# Mutating a minibinder against a tRNA methyltransferase

The binder covers a mixed surface on the tRNA (guanine-N(7)-)-methyltransferase of *Bacillus cereus*: a loop running from aromatic and proline residues into a basic stretch, a helix bearing aromatic side chains and lysines, and the basic N-terminus. All structures and binding outcomes here are computed predictions, and none comes from an experiment.

Target sequence: MRLRHKPYAMDRINEYSHFVIGNPEERAGNWKEVFGNEQPIHIEVGTGRGRFMYDMAKANPHINYIGIEKFTSVVVDALDKLIEEELPNLKLINKDAEDLTVFFAKGEIDRVYLNFSDPWPKKRHTKRRLTYKTFLRNYEEVLVEGGEIHFKTDNQGLFEYSLMSMAEYGMLLTYLSLDLHNSDFEGNIMTEYEEKFSSKGHRIYRVEAKYRTEPMQ

Starting 66-residue minibinder: RLNDFFRDILRRYGFDPADFGFDDDDDDDDDSFDDYYAIQKMLYNRYGDDDLLDEFEEEFRRFYGF

Modelled complex:
Amino acid sequence: MRLRHKPYAMDRINEYSHFVIGNPEERAGNWKEVFGNEQPIHIEVGTGRGRFMYDMAKANPHINYIGIEKFTSVVVDALDKLIEEELPNLKLINKDAEDLTVFFAKGEIDRVYLNFSDPWPKKRHTKRRLTYKTFLRNYEEVLVEGGEIHFKTDNQGLFEYSLMSMAEYGMLLTYLSLDLHNSDFEGNIMTEYEEKFSSKGHRIYRVEAKYRTEPMQ
Amino acid sequence: RLNDFFRDILRRYGFDPADFGFDDDDDDDDDSFDDYYAIQKMLYNRYGDDDLLDEFEEEFRRFYGF
């Protein structure tokens, strides 16, 4: 019998409060002070075990990254990467990301990443999808004007829904691939999920979408 | 029923079925392989445990009888 046990997780998170920010709602409008610089801030909603955020932060030292993960047992694995090799430009939040406006001021964030989010295939669960219109509205509020969402998944139904949701919201699609790993896209940084399931033959779908800064004519 | 199977197996693994969309008060006849693949993705994204995924697949195969 296998058991998922991480009884140490909460204590370790509390010990490393300079990496996992325990009161992120008190930091809205002040994240540049938390990082100690004026660099752009990118976030991942549902950062999981943190490979994507860690690798992005390591590759891009001139960008600040925040990974948001609801599950304490998952975020502790992301924290362990930072304990092993510290990065000054990566912070973690162990909170539900349902309303990002609780953690971030208007226009404070320069980019949102959504990677392999829960697909919620049943129609009655549409409001739980991270590309549902209430989420898209919350992203727009915290993003700079004309800010971008970068979204990838291996779930075709979620991807189709998400394209329609972004279009219905009035977003401009600026990149699209229906087979990312066989495209000429350069610089893709994989998640742990992506590496595992693409190696099993899953197609990876990717879109970049931005909020419009002027009314459509 | 397939929804009862998913609730029962998730509880046996020590999870709350509501975190996977299977609330006790939500009796839904919309069973599909889409639910299986969604749970598989949620299990891997949240727990990253290949042995758990193998056990989930084995239990699912037994429920269908192959």

Each round mutates the working design, the best binder so far, and is compared with it.

## 1. Asp50Gln + Leu52Trp

In binder helix 3, Asp50 forms a salt bridge with target Lys196, and Leu52 grazes target Arg2. The mutant is predicted to bind slightly worse and is dropped. Gln50 rests on target Leu3 and Trp52 finds no lasting partner, so the lost bridge may be the cost.

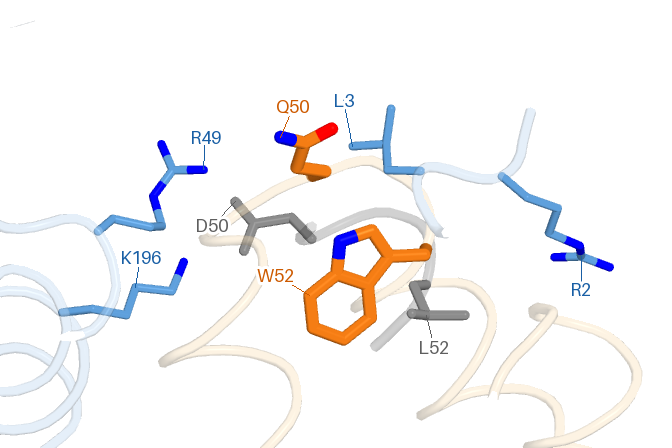
Asp50Gln + Leu52Trp near target Arg2, Leu3 and Lys196, with old side chains gray, new ones orange and target residues blue. Here and below, any dashes link polar atoms that lie close in one sampled model; the text follows the consensus of the predictions, so the two can differ.

## 2. Gln40Glu + Lys41Thr

In helix 2, Gln40 lies against target Phe197, while Lys41 touches target Phe116 and Tyr193, hydrogen-bonds to Thr153 and pairs with Asp154. Predicted to bind better, this becomes the working design. Glu40 adds a salt bridge to target Lys200, and Thr41 meets target Pro119 and hydrogen-bonds to Tyr193. Either the new charge pair or the smaller side chain could be responsible.

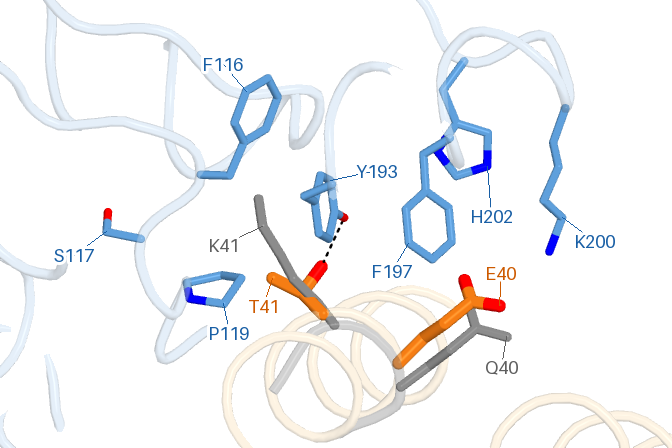
Gln40Glu + Lys41Thr with target Pro119, Tyr193, Phe197 and Lys200.

## 3. Asp34Val

Asp34, in helix 2, has no stable target contact. Predicted binding is about the same, and the mutation is set aside. Valine finds no partner either, which probably explains this.

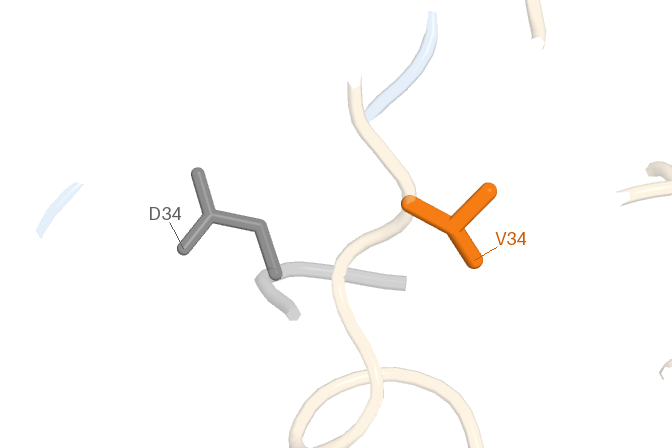
Asp34Val, with the old binder overlaid on the new pose and no target residue near enough to draw.

## 4. Thr41Ile

Thr41 touches target Pro119 and hydrogen-bonds to Tyr193. The mutant is predicted to bind about equally well, so threonine stays. Isoleucine touches both residues without the hydrogen bond, suggesting that fit matters more than that bond.

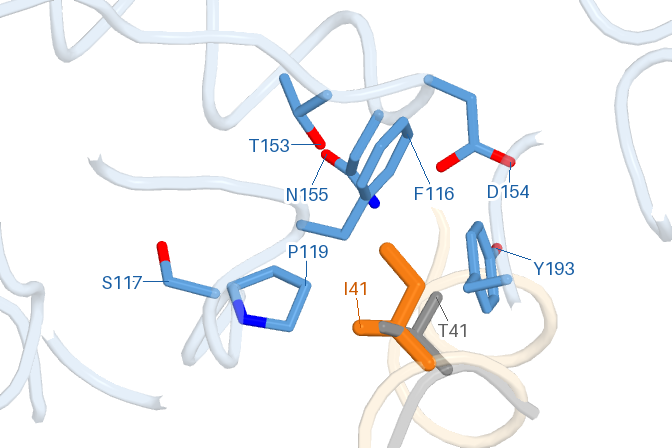
Thr41Ile beside target Pro119 and Tyr193.

## 5. Asp23Trp + Met42His

Binder loop residue Asp23 pairs with target Arg124, and Met42 in helix 2 rests on target Asp118 and Trp120. Predicted binding hardly changes, and neither mutation is kept. The binder shifts, setting Trp23 against target His125 and Arg128, while His42 hydrogen-bonds to target Asp118. Gains and losses may cancel.

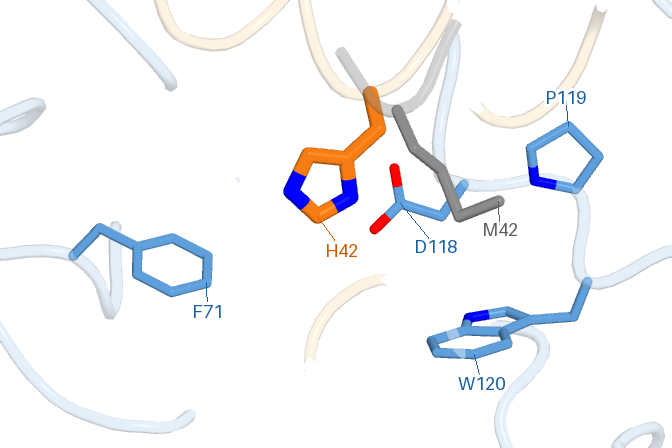
Met42His near target Asp118 and Trp120.

## 6. Leu52Val

Leu52 now lacks a persistent target contact. The prediction is essentially unchanged, and leucine remains. Valine also stays clear of the target, so this position seems to contribute little.

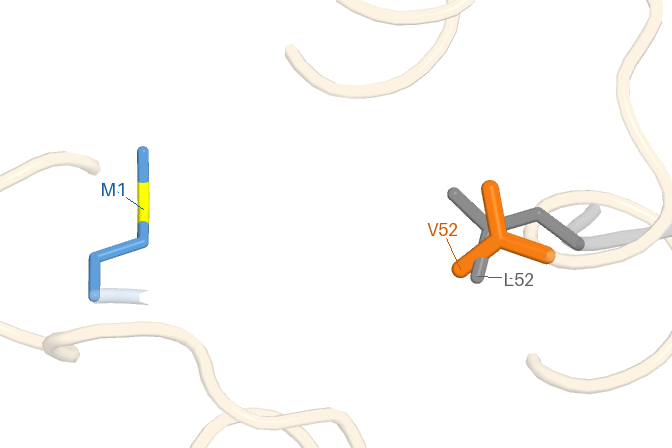
Leu52Val with target Met1.

## 7. Thr41Lys + Met42Tyr

Thr41 contacts target Pro119 and Tyr193, and Met42 contacts target Asp118 and Trp120. This pair is predicted to bind far worse and is discarded. The complex cannot be modelled reliably, so the new contacts are unknown. Two larger side chains may crowd the target loop.

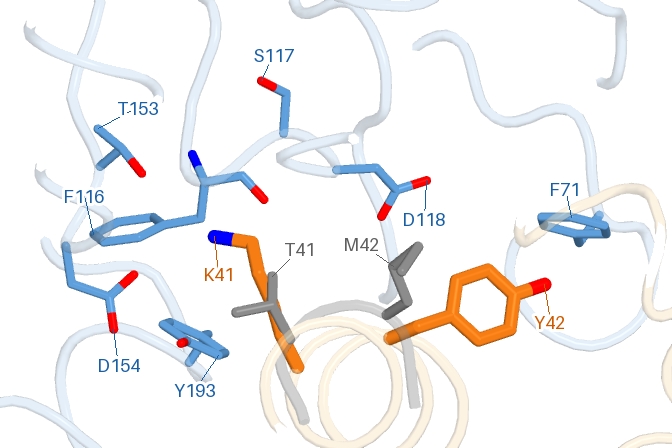
Thr41Lys + Met42Tyr with target Phe116, Asp118 and Tyr193.

## 8. Glu40Lys + Thr41Lys

Glu40 touches target Phe197 and pairs with Lys200, while Thr41 sits on target Pro119 and Tyr193. The mutant is predicted to bind worse, and the working design stands. Lys40 loses the bridge and only brushes target Phe197. Lys41 reaches target Phe116 and Ser117 but lacks the hydrogen bond to Tyr193. Confining a long, charged side chain there may be costly, though the two effects are not separated.

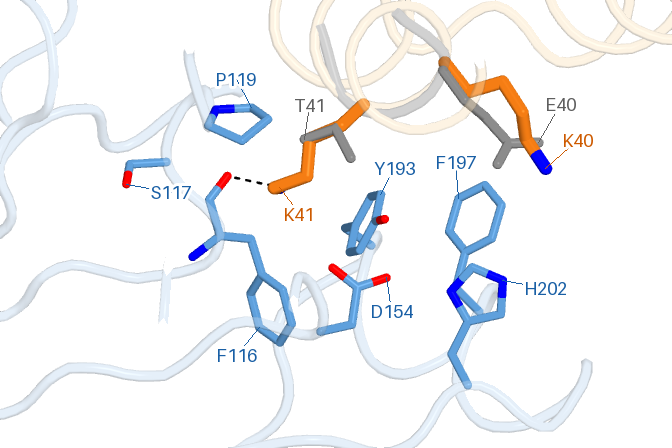
Glu40Lys + Thr41Lys among target Phe116, Ser117, Tyr193 and Phe197.

## 9. Asp35Glu + Glu55Tyr

Asp35 in helix 2 pairs with target Lys122, and Glu55 in helix 3 skims target Met1. Predicted binding stays level, and both mutations are dropped. Glu35 leans on target Pro121 and Tyr55 on target Met1, perhaps offsetting the lost bridge.

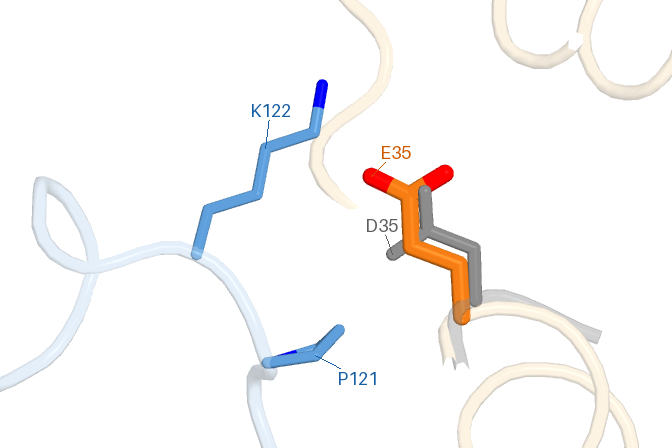
Asp35Glu beside target Pro121 and Lys122.

## 10. Asp28Glu + Tyr44Trp

Binder loop residue Asp28 pairs with target Arg124. Tyr44, in helix 2, lies against target Arg49, Tyr193, Lys196 and Phe197. The mutant is predicted to bind slightly better and is carried forward. Glu28 has no stable partner, while Trp44 trades target Phe197 for Glu192, and binder Leu53 picks up Phe197. The broader ring may help, but it is not tested alone.

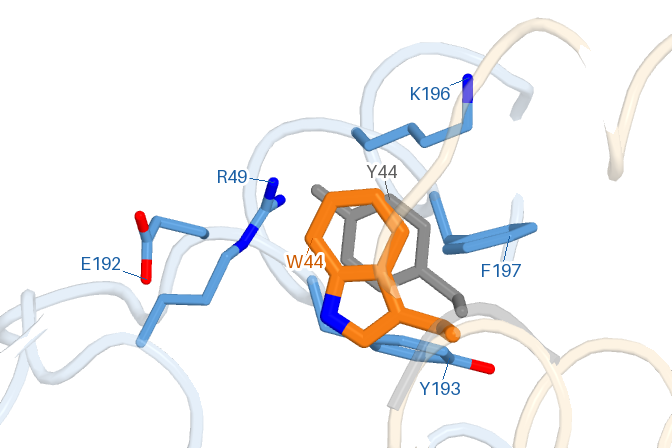
Tyr44Trp among target Arg49, Glu192, Tyr193, Lys196 and Phe197.

## 11. Leu43Ile + Glu57Met

Leu43 in helix 2 has no lasting target contact, whereas Glu57 in helix 3 pairs with target Lys200. Predicted to bind worse, the mutant is discarded. Neither new residue engages the target. The lost bridge may matter, as may isoleucine's weaker preference for helices.

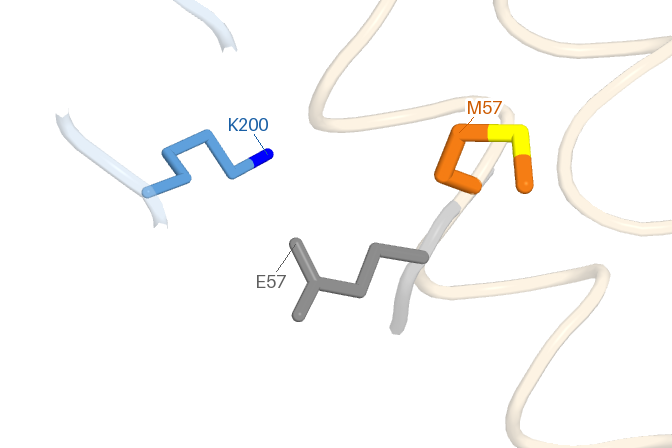
Glu57Met near target Lys200.

## 12. Tyr13Gln + Gly21Leu

Tyr13 in helix 1 rests on target Met1, and the backbone of Gly21, in the binder loop, hydrogen-bonds to target Arg124. This design is predicted to bind worse and is not kept. Leu21 gains target Trp120 and Pro121, but Gln13 only grazes the target's N-terminus, and binder Glu40 loses its salt bridge. The losses, or reduced loop flexibility without glycine, may outweigh the added packing.

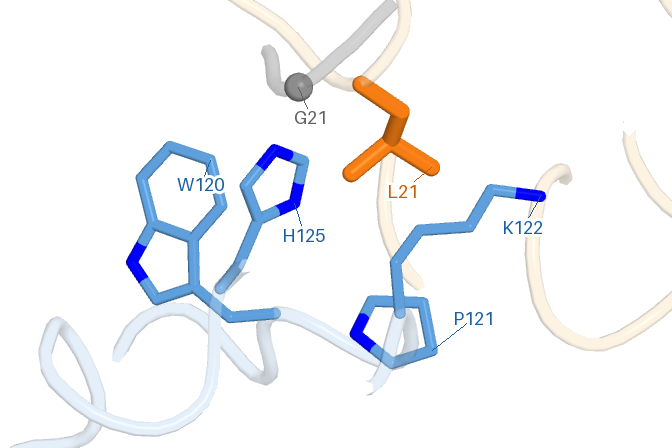
Gly21Leu beside target Trp120 and Pro121.

## 13. Phe22Leu

Phe22, in the binder loop, lies against target Lys122. With leucine the design is predicted to bind slightly better, and the mutation is kept. Leu22 scarcely reaches that lysine, and salt bridges disappear elsewhere, so the contacts do not explain the gain.

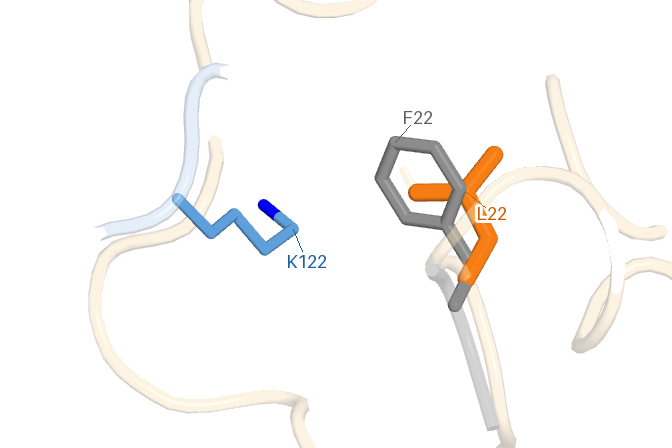
Phe22Leu near target Lys122.

## 14. Asp35Met

Asp35 forms a salt bridge with target Lys122. The mutant is predicted to bind better and becomes the working design. Met35 covers target Pro121 and Lys122, while binder Asp26 takes over the bridge. A flexible nonpolar side chain probably suits the proline ring and the lysine's hydrocarbon stem.

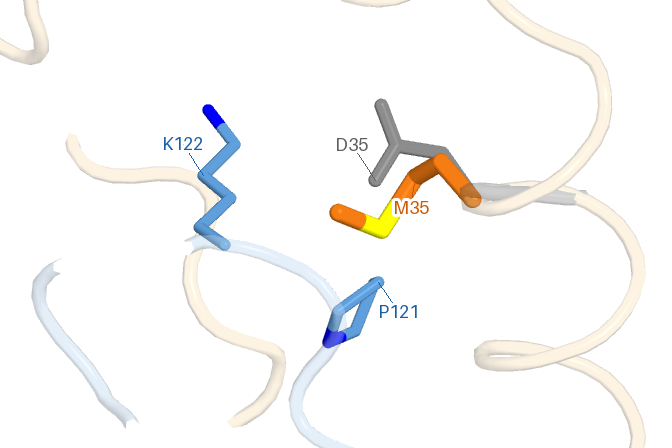
Asp35Met beside target Pro121 and Lys122.

## 15. Asp30Val + Glu40Arg

Asp30, in the binder loop, has no stable partner, and Glu40 now touches only target Phe197. The pair is predicted to bind better, and both mutations are retained. Val30 joins the packing on target Pro121 and Lys122. Arg40 keeps target Phe197 and forms a salt bridge with Asp154. Either could supply the gain.

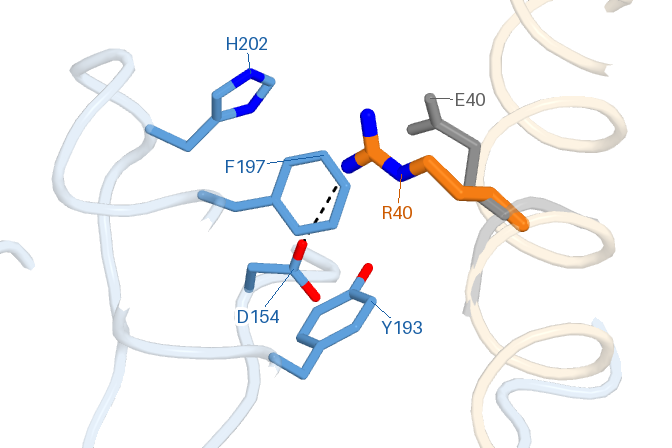
Glu40Arg with target Asp154 and Phe197.

## 16. Asn3Glu + Asp23Pro

Asn3 in helix 1 brushes target Lys122, and Asp23 again pairs with target Arg124. Predicted binding is much the same, so neither mutation stays. Glu3 gains a bridge to target Lys122 while Pro23 gives one up, plausibly an even trade.

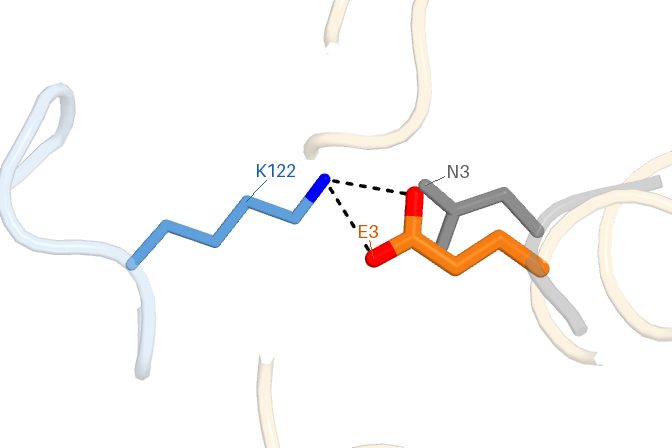
Asn3Glu near target Lys122.

## 17. Tyr13Leu

Tyr13 now only skims target Arg2. The mutant is predicted to bind about as well, and tyrosine remains. Leucine makes the same marginal contact, which likely accounts for the tie.

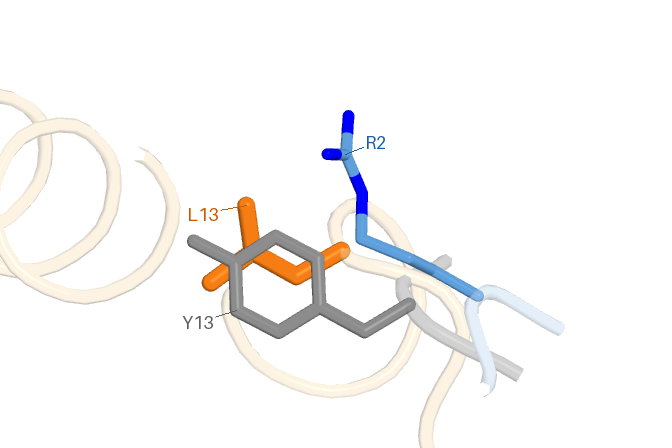
Tyr13Leu near target Arg2.

## 18. Asn3Glu + Tyr37Arg

Asn3 lightly touches target Lys122, and Tyr37 in helix 2 grazes target Asn155 and His202. No appreciable change is predicted, and the working design stands. Arg37 remains peripheral, and Glu3 again pairs with target Lys122. That bridge may add little because binder Asp26 already supplies one.

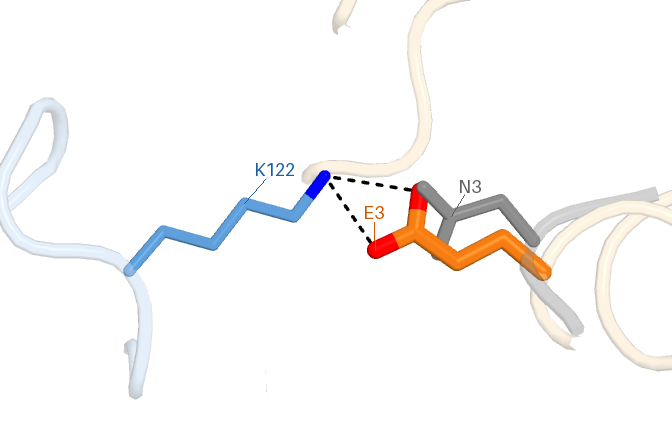
Asn3Glu with target Lys122.

## The final design

The best design is that of round 15, predicted to bind far better than the start and modelled with a confident interface. It carries Phe22Leu + Asp28Glu + Asp30Val + Asp35Met + Gln40Arg + Lys41Thr + Tyr44Trp.

Final sequence: RLNDFFRDILRRYGFDPADFGLDDDDDEDVDSFDMYYAIRTMLWNRYGDDDLLDEFEEEFRRFYGF

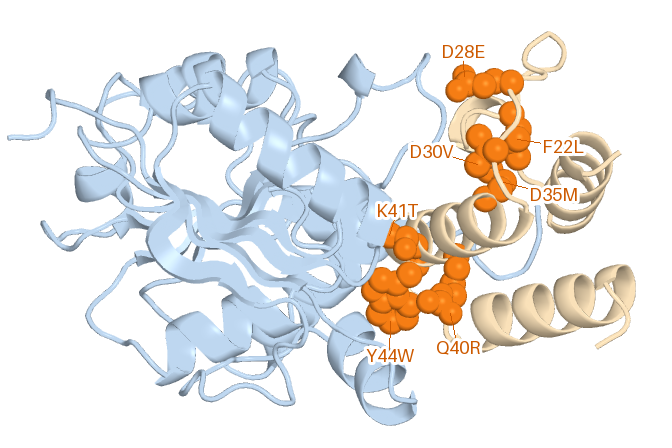
The final complex, with the target pale blue, the binder pale orange and side chains that differ from the start as orange spheres.

## What the target wants

The predictions favor an interface built on binder helix 2. Nonpolar Met35, Ala38 and Met42, joined by Val30 from the loop, cover the target from Asp118 to Lys122, with Met35 supported by a single mutation. Position 41 suits a compact, uncharged residue such as threonine or isoleucine. An aromatic ring at 44 lies against target Arg49 and Tyr193, and Arg40 reaches target Asp154 and Phe197, though both positions are tested only in pairs. Binder Asn45 and Arg46, never mutated, provide polar partners for target Asp118.

Around this core, the favored design sets acidic residues against the basic rim: Asp23 and Asp26 at target Arg124, Asp49 and Glu55 at the target's N-terminal arginines, and Asp50 and Asp54 at target Lys196.

On the evidence of paired mutations, the predictions disfavor lysine at 41, especially with tyrosine at 42, removal of the acids at 50 or 57, and Tyr13Gln + Gly21Leu. Adding a salt bridge to an already paired target lysine brings no predicted gain.